The target is an ABM domain-containing protein from Alphaproteobacteria. The binder, a nanobody, meets a site made of strands and loops, where aromatic and aliphatic side chains lie among many acidic ones.

Target sequence: MIVRTWMAYAKPDNARAYRDHLTAHVIPKLQKLHGFEGLELCSAQRGDLVELLVISRWESMDAVKAFAGPKPERAVVEPGAQAVLEEFDDVVFHYEVALDAPGA

Starting nanobody: EVQLVESGGGVVQPGGSLRLSCAASGSTLKIRKAAWYRQAPGKQRELVALINAAGSTFSADSVKGRFTISRVNAKDTVYLQMNSLRPEDTALYYCYMFVFRGGSAKKYWGQGTLVTVSS

Modelled complex:
């Protein structure tokens, strides 16, 4: 299992708009892809912006490449998402899950 | 007023090494992302390397294994270690920082430092 992480920043009102965009437009497309295992959107206040961490889980790097193309480290950011973000990473980071311990 | 100051550029032979540094004036910045870009004559500016707040790093395919971005904790300084330099690496190198200063998000670009790789 591969974890794909991406960081962005938005003004507080636009952080909500980003969540709405993700829910309405991005997640439904991802849920149709083979090997997509799920997504989490995390947030934290950082000064005058909300820091947004998107964590997606994938079966394999092949599944990621089928979504992201041959350069999977490059972020895939839709224009609607770009419109509500003050800053976002052009790159993403991938991790292989080395340990997955369930809660009690 | 914050300015990014790049240094370490110059003329070097193929196979040589340089270390670029980028320091922010004023010491109250919280760097969330720093990056090095380069622009060769007649080409578009391209991302060379990036480091995020967690310390994770990226290097572009053209420089992977040769260039490494780093930062010094508690300092407003970012470095680019450039090894095994090639003539194709000749470019103006720009530092970029996304920071919080006094609670406000700010974006800063350096003026650039020239790297020339020639025999």
């Amino acid at each position: 299992m591969i974890v794909r992480t991406w960081m962005a920043y938005a003004k507080p009102d636009n952080a909500r708009a980003y969540r709405d965009h993700l829910t309405a437009h991005v997640i439904p497309k991802l849920q149709k892809l083979h090997g997509f295992e799920g997504l989490e959107l995390c947030s934290a206040q950082r000064g005058d912006l909300v820091e947004l961490l998107v964590i997606s889980r994938w079966e394999s790097m092949d599944a990621v490449k089928a979504f992201a193309g041959p350069k999977p480290e490059r972020a895939v950011v839709e224009p609607g998402a770009q419109a509500v973000l003050e800053e976002f990473d052009d790159v993403v980071f991938h991790y292989e899950v080395a340990l997955d311990a369930p809660g009690a | 007023e914050v300015q990014l100051v790049e240094s370490g550029g110059g003329v070097v032979q193929p196979g040589g090494s340089l270390r670029l540094s980028c320091a922010a004036s004023g010491s109250t910045l919280k760097i969330r992302k720093a990056a090095w870009y380069r622009q060769a004559p007649g080409k578009q500016r391209e991302l060379v390397a990036l480091i995020n707040a967690a310390g994770s790093t990226f290097s572009a395919d053209s420089v992977k294994g040769r260039f490494t971005i780093s930062r010094v904790n508690a300092k407003d300084t970012v470095y680019l270690q450039m090894n095994s330099l090639r003539p194709e690496d000749t470019a103006l190198y720009y530092c970029y920082m996304f920071v919080f200063r006094g609670g406000s998000a700010k974006k800063y670009w350096g003026q650039g430092t020239l790297v020339t790789v020639s025999s």

Residues are numbered sequentially along each chain, without an antibody numbering scheme. All structures and binding effects here are computed, and none has been tested experimentally. Each round is compared with the parent sequence, the best design up to that point.

## Round 1

Binder L29 has no stable target contact, S56 rests on target F93 and hydrogen-bonds to Y95, and binder F58 lies against target E73, R74, V91 and F93. I only have budget for variants that improve binding. Does L29V/S56N/F58Y qualify?

Prediction: It qualifies; modelled binding goes up, and all three substitutions carry forward. V29 stays off the target, N56 keeps serine's contacts, and Y58 keeps all but R74. Binder F100 loses target Y9. These contacts neither explain the gain nor single out a substitution.

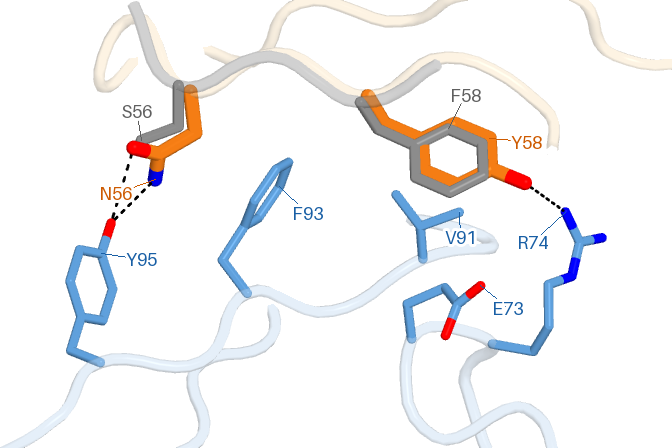
F58Y and S56N near target E73, R74, V91, F93 and Y95, with old side chains gray, new ones orange and target residues blue. The close-ups each come from a single predicted structure, whose polar contacts are dashed; some don't hold up in repeat predictions, and the text doesn't count them.

## Round 2

Binder N52, in CDR2, grazes target D89 and F93. Binder A105, in CDR3, touches target L49 and hydrogen-bonds through its backbone to D48. Is N52L/A105L harmful or helpful?

Prediction: Very harmful, apparently. The model finds no reliable binding arrangement. Either leucine might crowd its surroundings, but their effects cannot be separated.

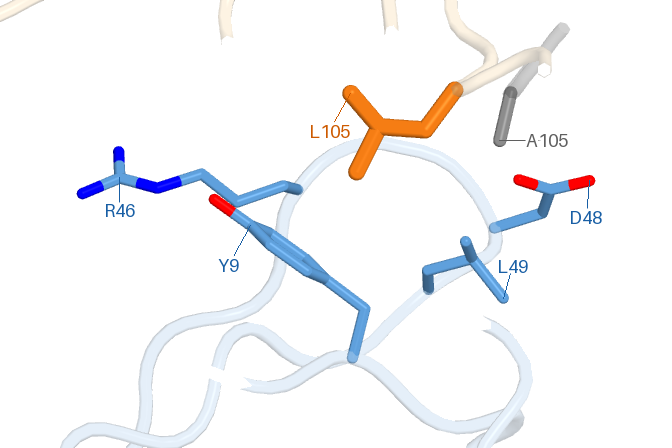
A105L near target Y9, R46, D48 and L49.

## Round 3

N52H alone puts an imidazole ring where the binder's asparagine skims target D89 and F93. Is this variant predicted to be the better binder?

Prediction: No, predicted worse. H52 hydrogen-bonds to D89 and leans on F93, but binder L50 loses target V91. The larger side chain may gain its contacts at a neighbor's expense.

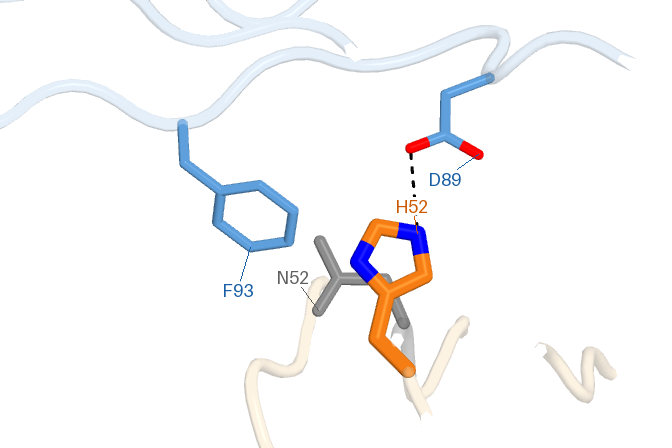
N52H beside target D89 and F93.

## Round 4

Binder F98, in CDR3, nestles against target Y9, L49 and E87. Is F98R likely to strengthen binding?

Prediction: No, it probably weakens it greatly, and the complex cannot be modelled with confidence. Although arginine could pair with E87, the Y9 and L49 surface seems to need the shape and nonpolar face of a phenyl ring.

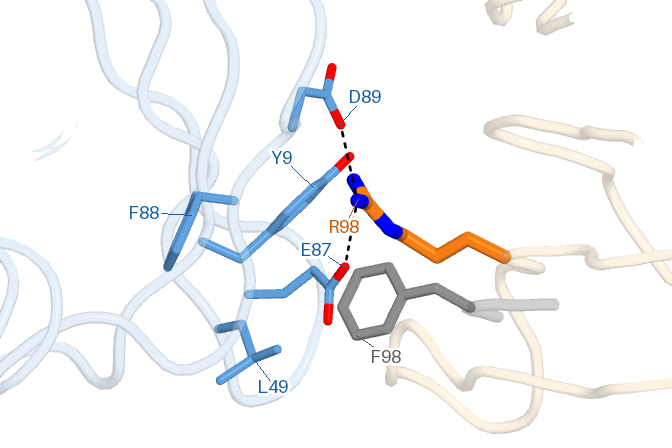
F98R near target Y9, L49, E87, F88 and D89.

## Round 5

Binder N52 has only light contact with target D89 and F93. I'm curious whether N52F leaves the target bound more firmly than the parent sequence does.

Prediction: No, far less firmly in the model, with no dependable placement. Like histidine, phenylalanine adds bulk, but it cannot hydrogen-bond to D89, which may explain its larger penalty.

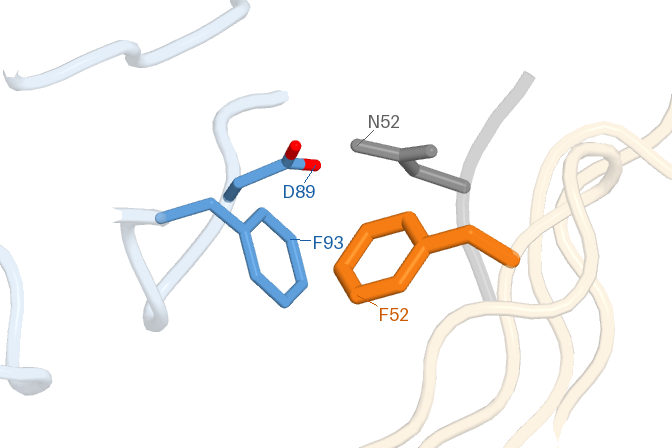
N52F beside target D89 and F93.

## Round 6

Binder L50 touches target V91, F98 meets target Y9, L49 and E87, and binder F100 covers target R46, G47 and L49. If I can only afford improvements, does L50M/F98T/F100S qualify?

Prediction: It doesn't; expected binding drops sharply, and no convincing complex emerges. Trading both CDR3 rings for small polar groups plausibly strips away the packing around target L49. The methionine's own effect is unknown.

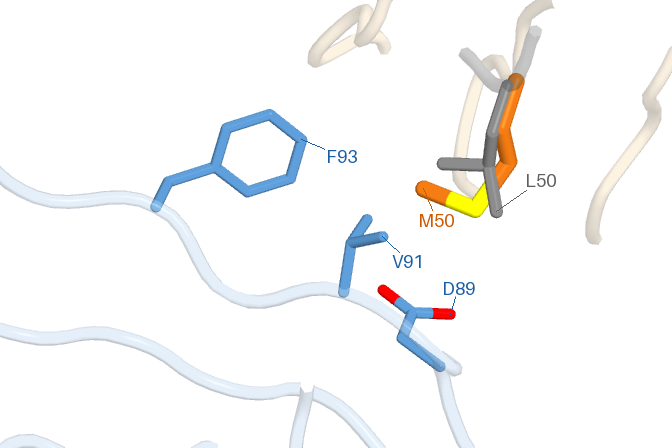
L50M near target D89, V91 and F93.

## Round 7

Binder N56 contacts target F93 and Y95, Y58 contacts target E73, V91 and F93, and binder F100 sits over target R46, G47 and L49. Is N56Y/Y58R/F100D harmful or helpful?

Prediction: Strongly harmful, apparently, leaving the binder's position uncertain. Charges replace rings on both the V91/F93 patch and the L49 patch, probably a poor match for nonpolar surfaces, though no substitution is isolated.

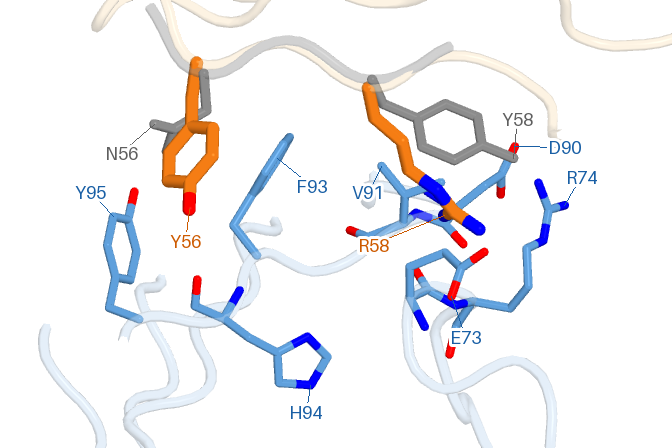
Y58R and N56Y, overlaid on the parent's pose, near target E73, V91, F93 and Y95.

## Round 8

Binder N56 engages target F93 and Y95, F100 engages target R46, G47 and L49, and binder G103 makes a main-chain hydrogen bond with target D48. Is N56F/F100D/G103Y predicted to be the better binder?

Prediction: No, predicted much worse, without a trustworthy pose. Phenylalanine at 56 cannot keep the side-chain hydrogen bonding of asparagine, and aspartate at 100 brings negative charge toward the loop bearing target D48. Any of the three could contribute.

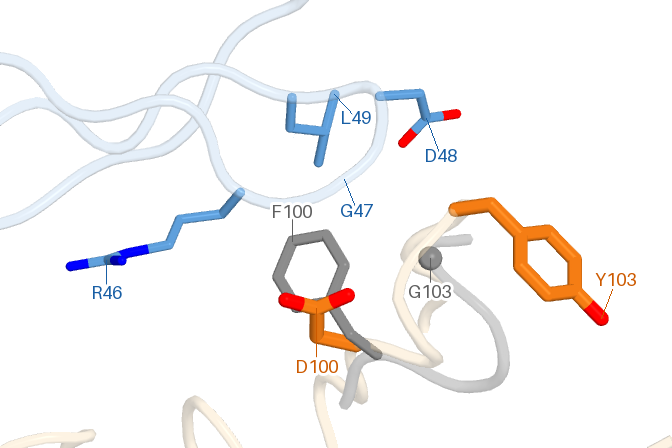
F100D and G103Y near target R46, G47, D48 and L49.

## Round 9

Binder R32, in CDR1, forms a salt bridge with target E51 but lies near the similarly charged R46. Binder Y58 rests on target E73, V91 and F93. Is R32F/Y58G likely to strengthen binding?

Prediction: No, it probably weakens it. F32 settles against target Y9 and R46, while G58 hardly reaches V91 and F93. Binder N52 gains a hydrogen bond to target D89, but F100 loses R46 and L49, and G103 loses its bond to D48. Relieving the repulsion seems not to repay these losses.

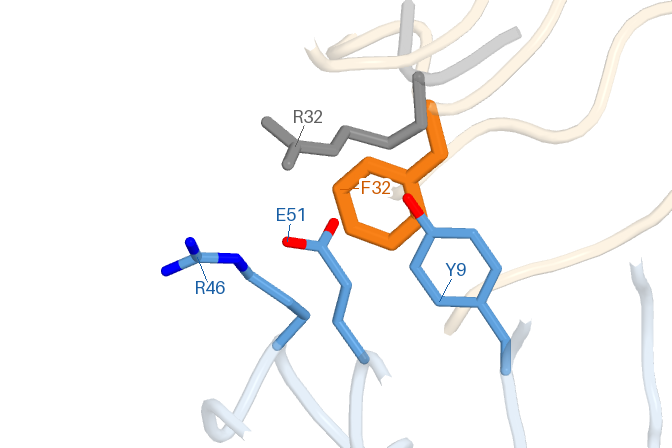
R32F near target Y9, R46 and E51.

## Round 10

Binder Y58 covers target E73, V91 and F93, while F98 and F100 flank target L49. I'd appreciate your insight: does Y58N/F98W/F100V hold the target more firmly than the parent sequence?

Prediction: No, much less firmly by computation, and no credible arrangement is found. Two rings give way to smaller groups and a third grows, so fit could suffer at any of them.

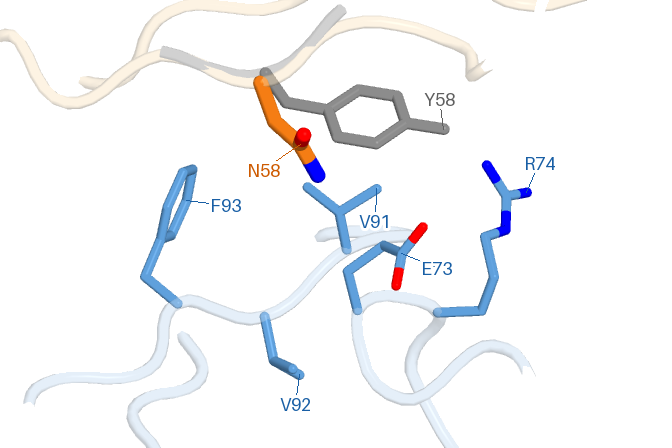
Y58N, overlaid on the parent's pose, near target E73, V91 and F93.

## Round 11

Binder N52 brushes target D89 and F93, Y96 touches and hydrogen-bonds to target E87, and binder S104 just reaches target D48. On a budget for improvements only, does N52K/Y96K/S104Y qualify?

Prediction: It doesn't; modelled binding goes down. K52 pairs with D89 and touches F93, K96 pairs with E87, and Y104 lies against D48. Binder F100 exchanges target L49 for Y9. The new salt bridges may not offset lost packing and the cost of shedding water from charged groups.

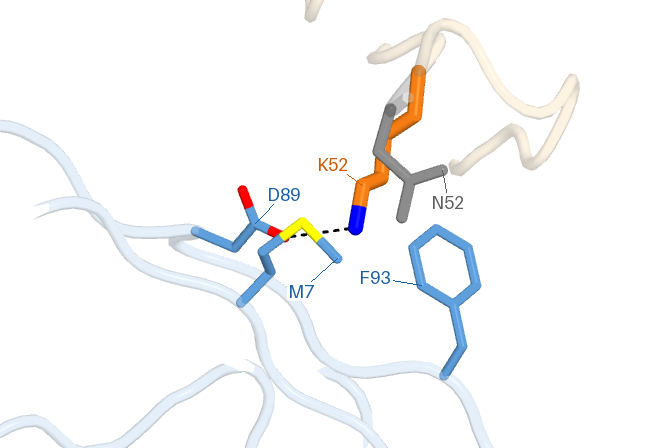
N52K near target M7, D89 and F93.

## Round 12

Binder T57, in CDR2, makes only glancing contact with target F93. Is T57E harmful or helpful?

Prediction: Helpful, apparently, and E57 joins the parent sequence. It too only grazes F93, but binder N52 now hydrogen-bonds to target D89. The benefit may be indirect, through the positioning of CDR2.

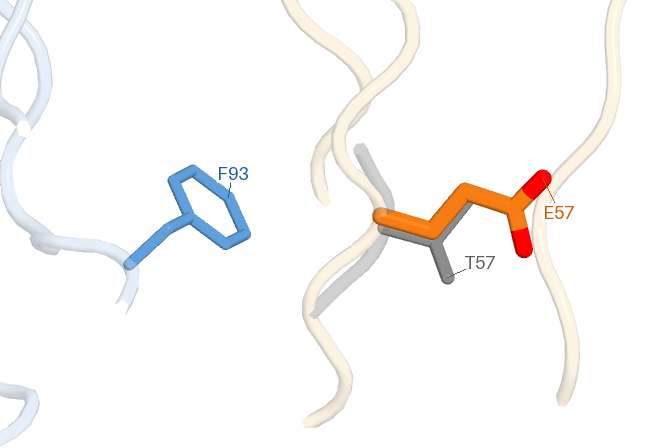
T57E beside target F93.

## Round 13

Binder K33 lies along target E87, forms salt bridges with E87 and D89, and hydrogen-bonds to the F88 backbone. Binder E57 and S104 skim target F93 and D48, respectively. Is K33S/E57D/S104D predicted to be the better binder?

Prediction: No, predicted far worse. S33 scarcely reaches the acids, D57 still skims F93, and D104 sits near the negative D48. Binder Y37 gains a hydrogen bond to target D90, but N52, F98 and F100 lose target M7, L49 and G47, respectively. Lost contact at 33 and added repulsion are both plausible causes.

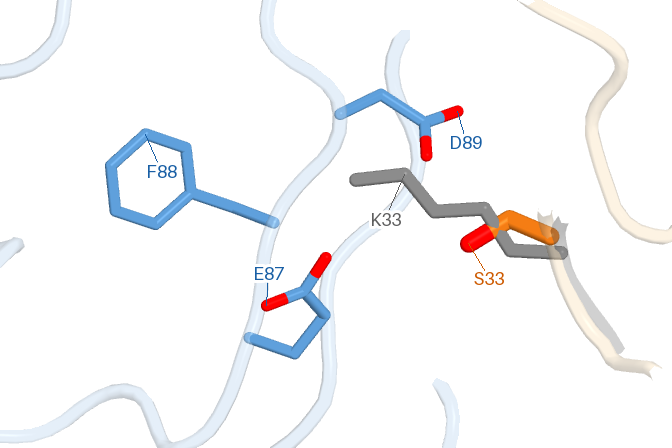
K33S near target E87, F88 and D89.

## Round 14

Binder Y58 now rests on target V91 and F93. Is Y58D likely to strengthen binding?

Prediction: No, it probably weakens it severely. D58 retains only F93. Binder K33 loses its salt bridge to target D89, and binder N52 and A53 both leave target M7. This lone substitution suggests that the patch prefers a broad ring to a short, charged group.

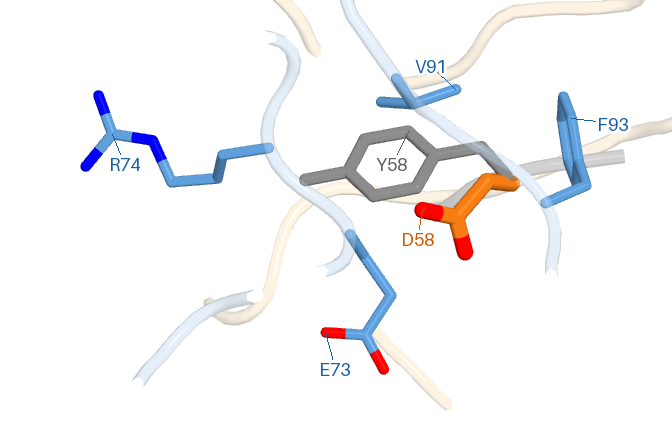
Y58D near target E73, R74, V91 and F93.

## Round 15

Binder A53, in CDR2, fits against target M7. I wonder whether A53V leaves the target more firmly bound than the parent sequence does.

Prediction: No, less firmly in the model. Despite its size, V53 makes only faint contact with M7, and binder N52 loses both M7 and its bond to D89. The branched side chain probably nudges the loop away.

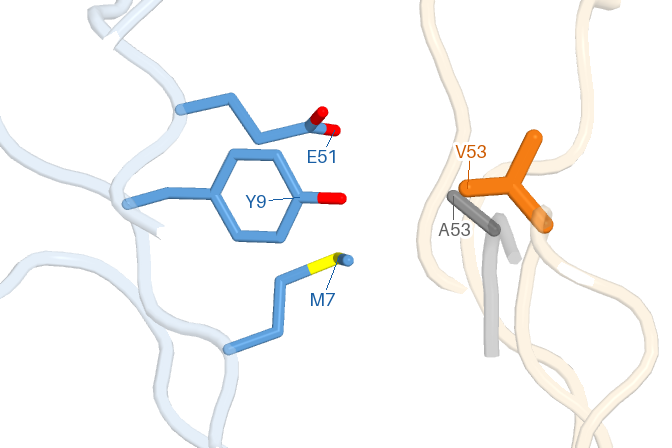
A53V near target M7, Y9 and E51.

## Round 16

Binder R101, in CDR3, has no lasting target contact, and G103 hydrogen-bonds to target D48, backbone to backbone. If only improvements earn a place in my budget, does R101I/G103D qualify?

Prediction: It qualifies; expected binding goes up, and both substitutions carry forward. I101 stays off the target. D103 keeps the backbone bond and adds contact with target G47, despite the nearby charge of D48. Binder K33 loses its salt bridge to D89, and A105 its bond to D48. The contacts leave the gain largely unexplained.

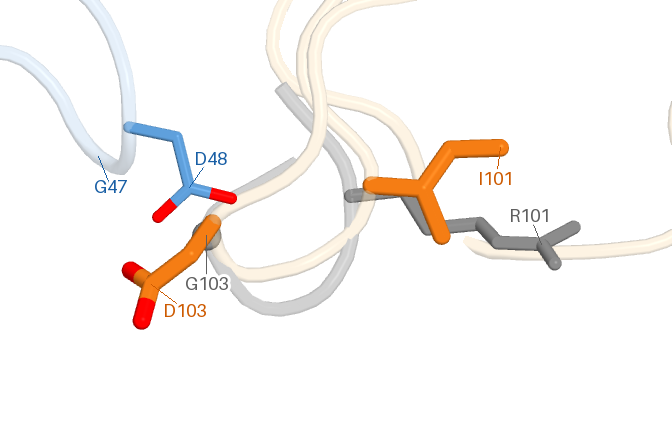
G103D and R101I near target G47 and D48.

## Round 17

Binder K30 makes no persistent target contact. K33 lies along target E87, pairs with its charge and hydrogen-bonds to the F88 backbone. Is K30T/K33I harmful or helpful?

Prediction: Neither, apparently, so the parent sequence stays. T30 remains off the target, while I33 fits against target Y9, E87 and F88. Binder R32 gains Y9, and K107 loses its salt bridge to E87. Nonpolar packing may roughly replace the lost polar interactions.

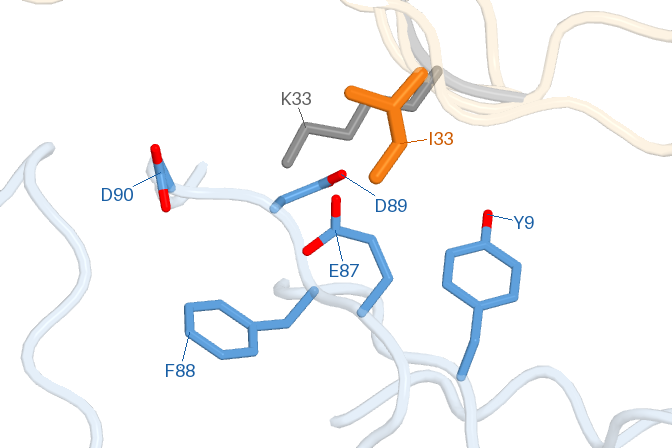
K33I near target Y9, E87, F88, D89 and D90.

## Round 18

Binder R32 pairs with target E51 close to R46, and binder F98 contacts target Y9, L49 and E87. Is R32F/F98W predicted to be the better binder?

Prediction: No, predicted far worse. F32 touches R46 but gives up the salt bridge, while W98 keeps phenylalanine's partners. Binder K33 regains target D89, but binder Y96, F100 and A105 lose packing against E87, G47 and L49, respectively. The larger ring may displace its neighbors, though R32F could share the blame.

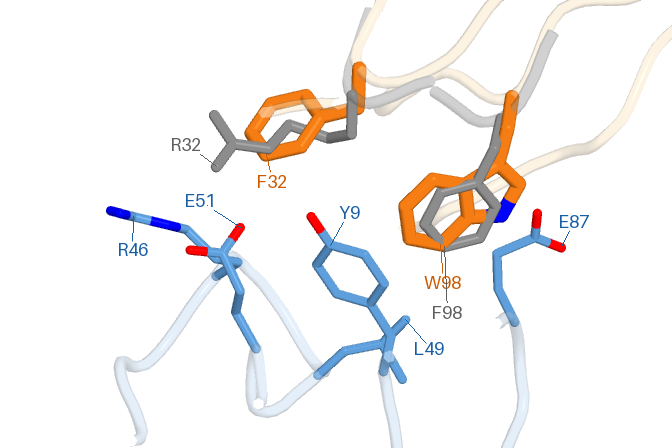
F98W and R32F near target Y9, R46, L49, E51 and E87.

## What this target wants

The best design is the round 16 variant, carrying L29V, S56N, T57E, F58Y, R101I and G103D. It is predicted to bind far better than the start, with a confidently modelled interface.

Final sequence: EVQLVESGGGVVQPGGSLRLSCAASGSTVKIRKAAWYRQAPGKQRELVALINAAGNEYSADSVKGRFTISRVNAKDTVYLQMNSLRPEDTALYYCYMFVFIGDSAKKYWGQGTLVTVSS

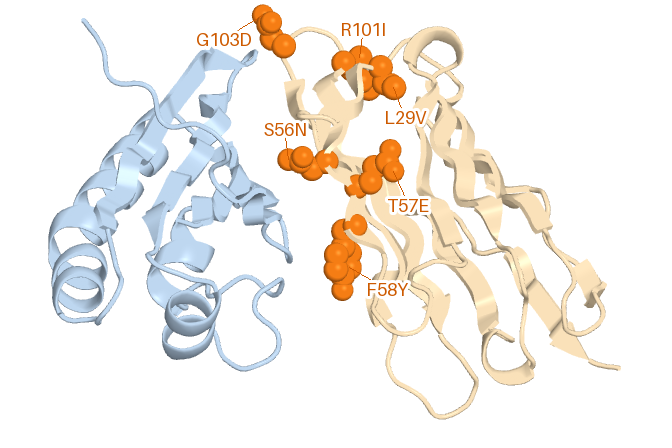
The final complex, with the target pale blue, the binder pale orange and side chains that differ from the start as orange spheres.

The predictions favor rings on two patches: binder Y58 on target V91 and F93, and binder F98 and F100 around target L49. Single substitutions support this at 58 and 98; the evidence at 100 comes only from combinations.

Around these rings, they favor polar partners: binder R32 for target E51, N52 for D89, N56 for Y95, and K33, Y96 and K107 for E87. Isoleucine at 33 appears tolerable alongside K30T. They also favor glutamate at 57, a small alanine at 53, and the I101/D103 pair, which preserves the backbone bond to target D48.

The modelled results argue against enlarging binder positions 52 and 53, replacing the rings with small or charged groups, and counting on new salt bridges to make up for lost packing.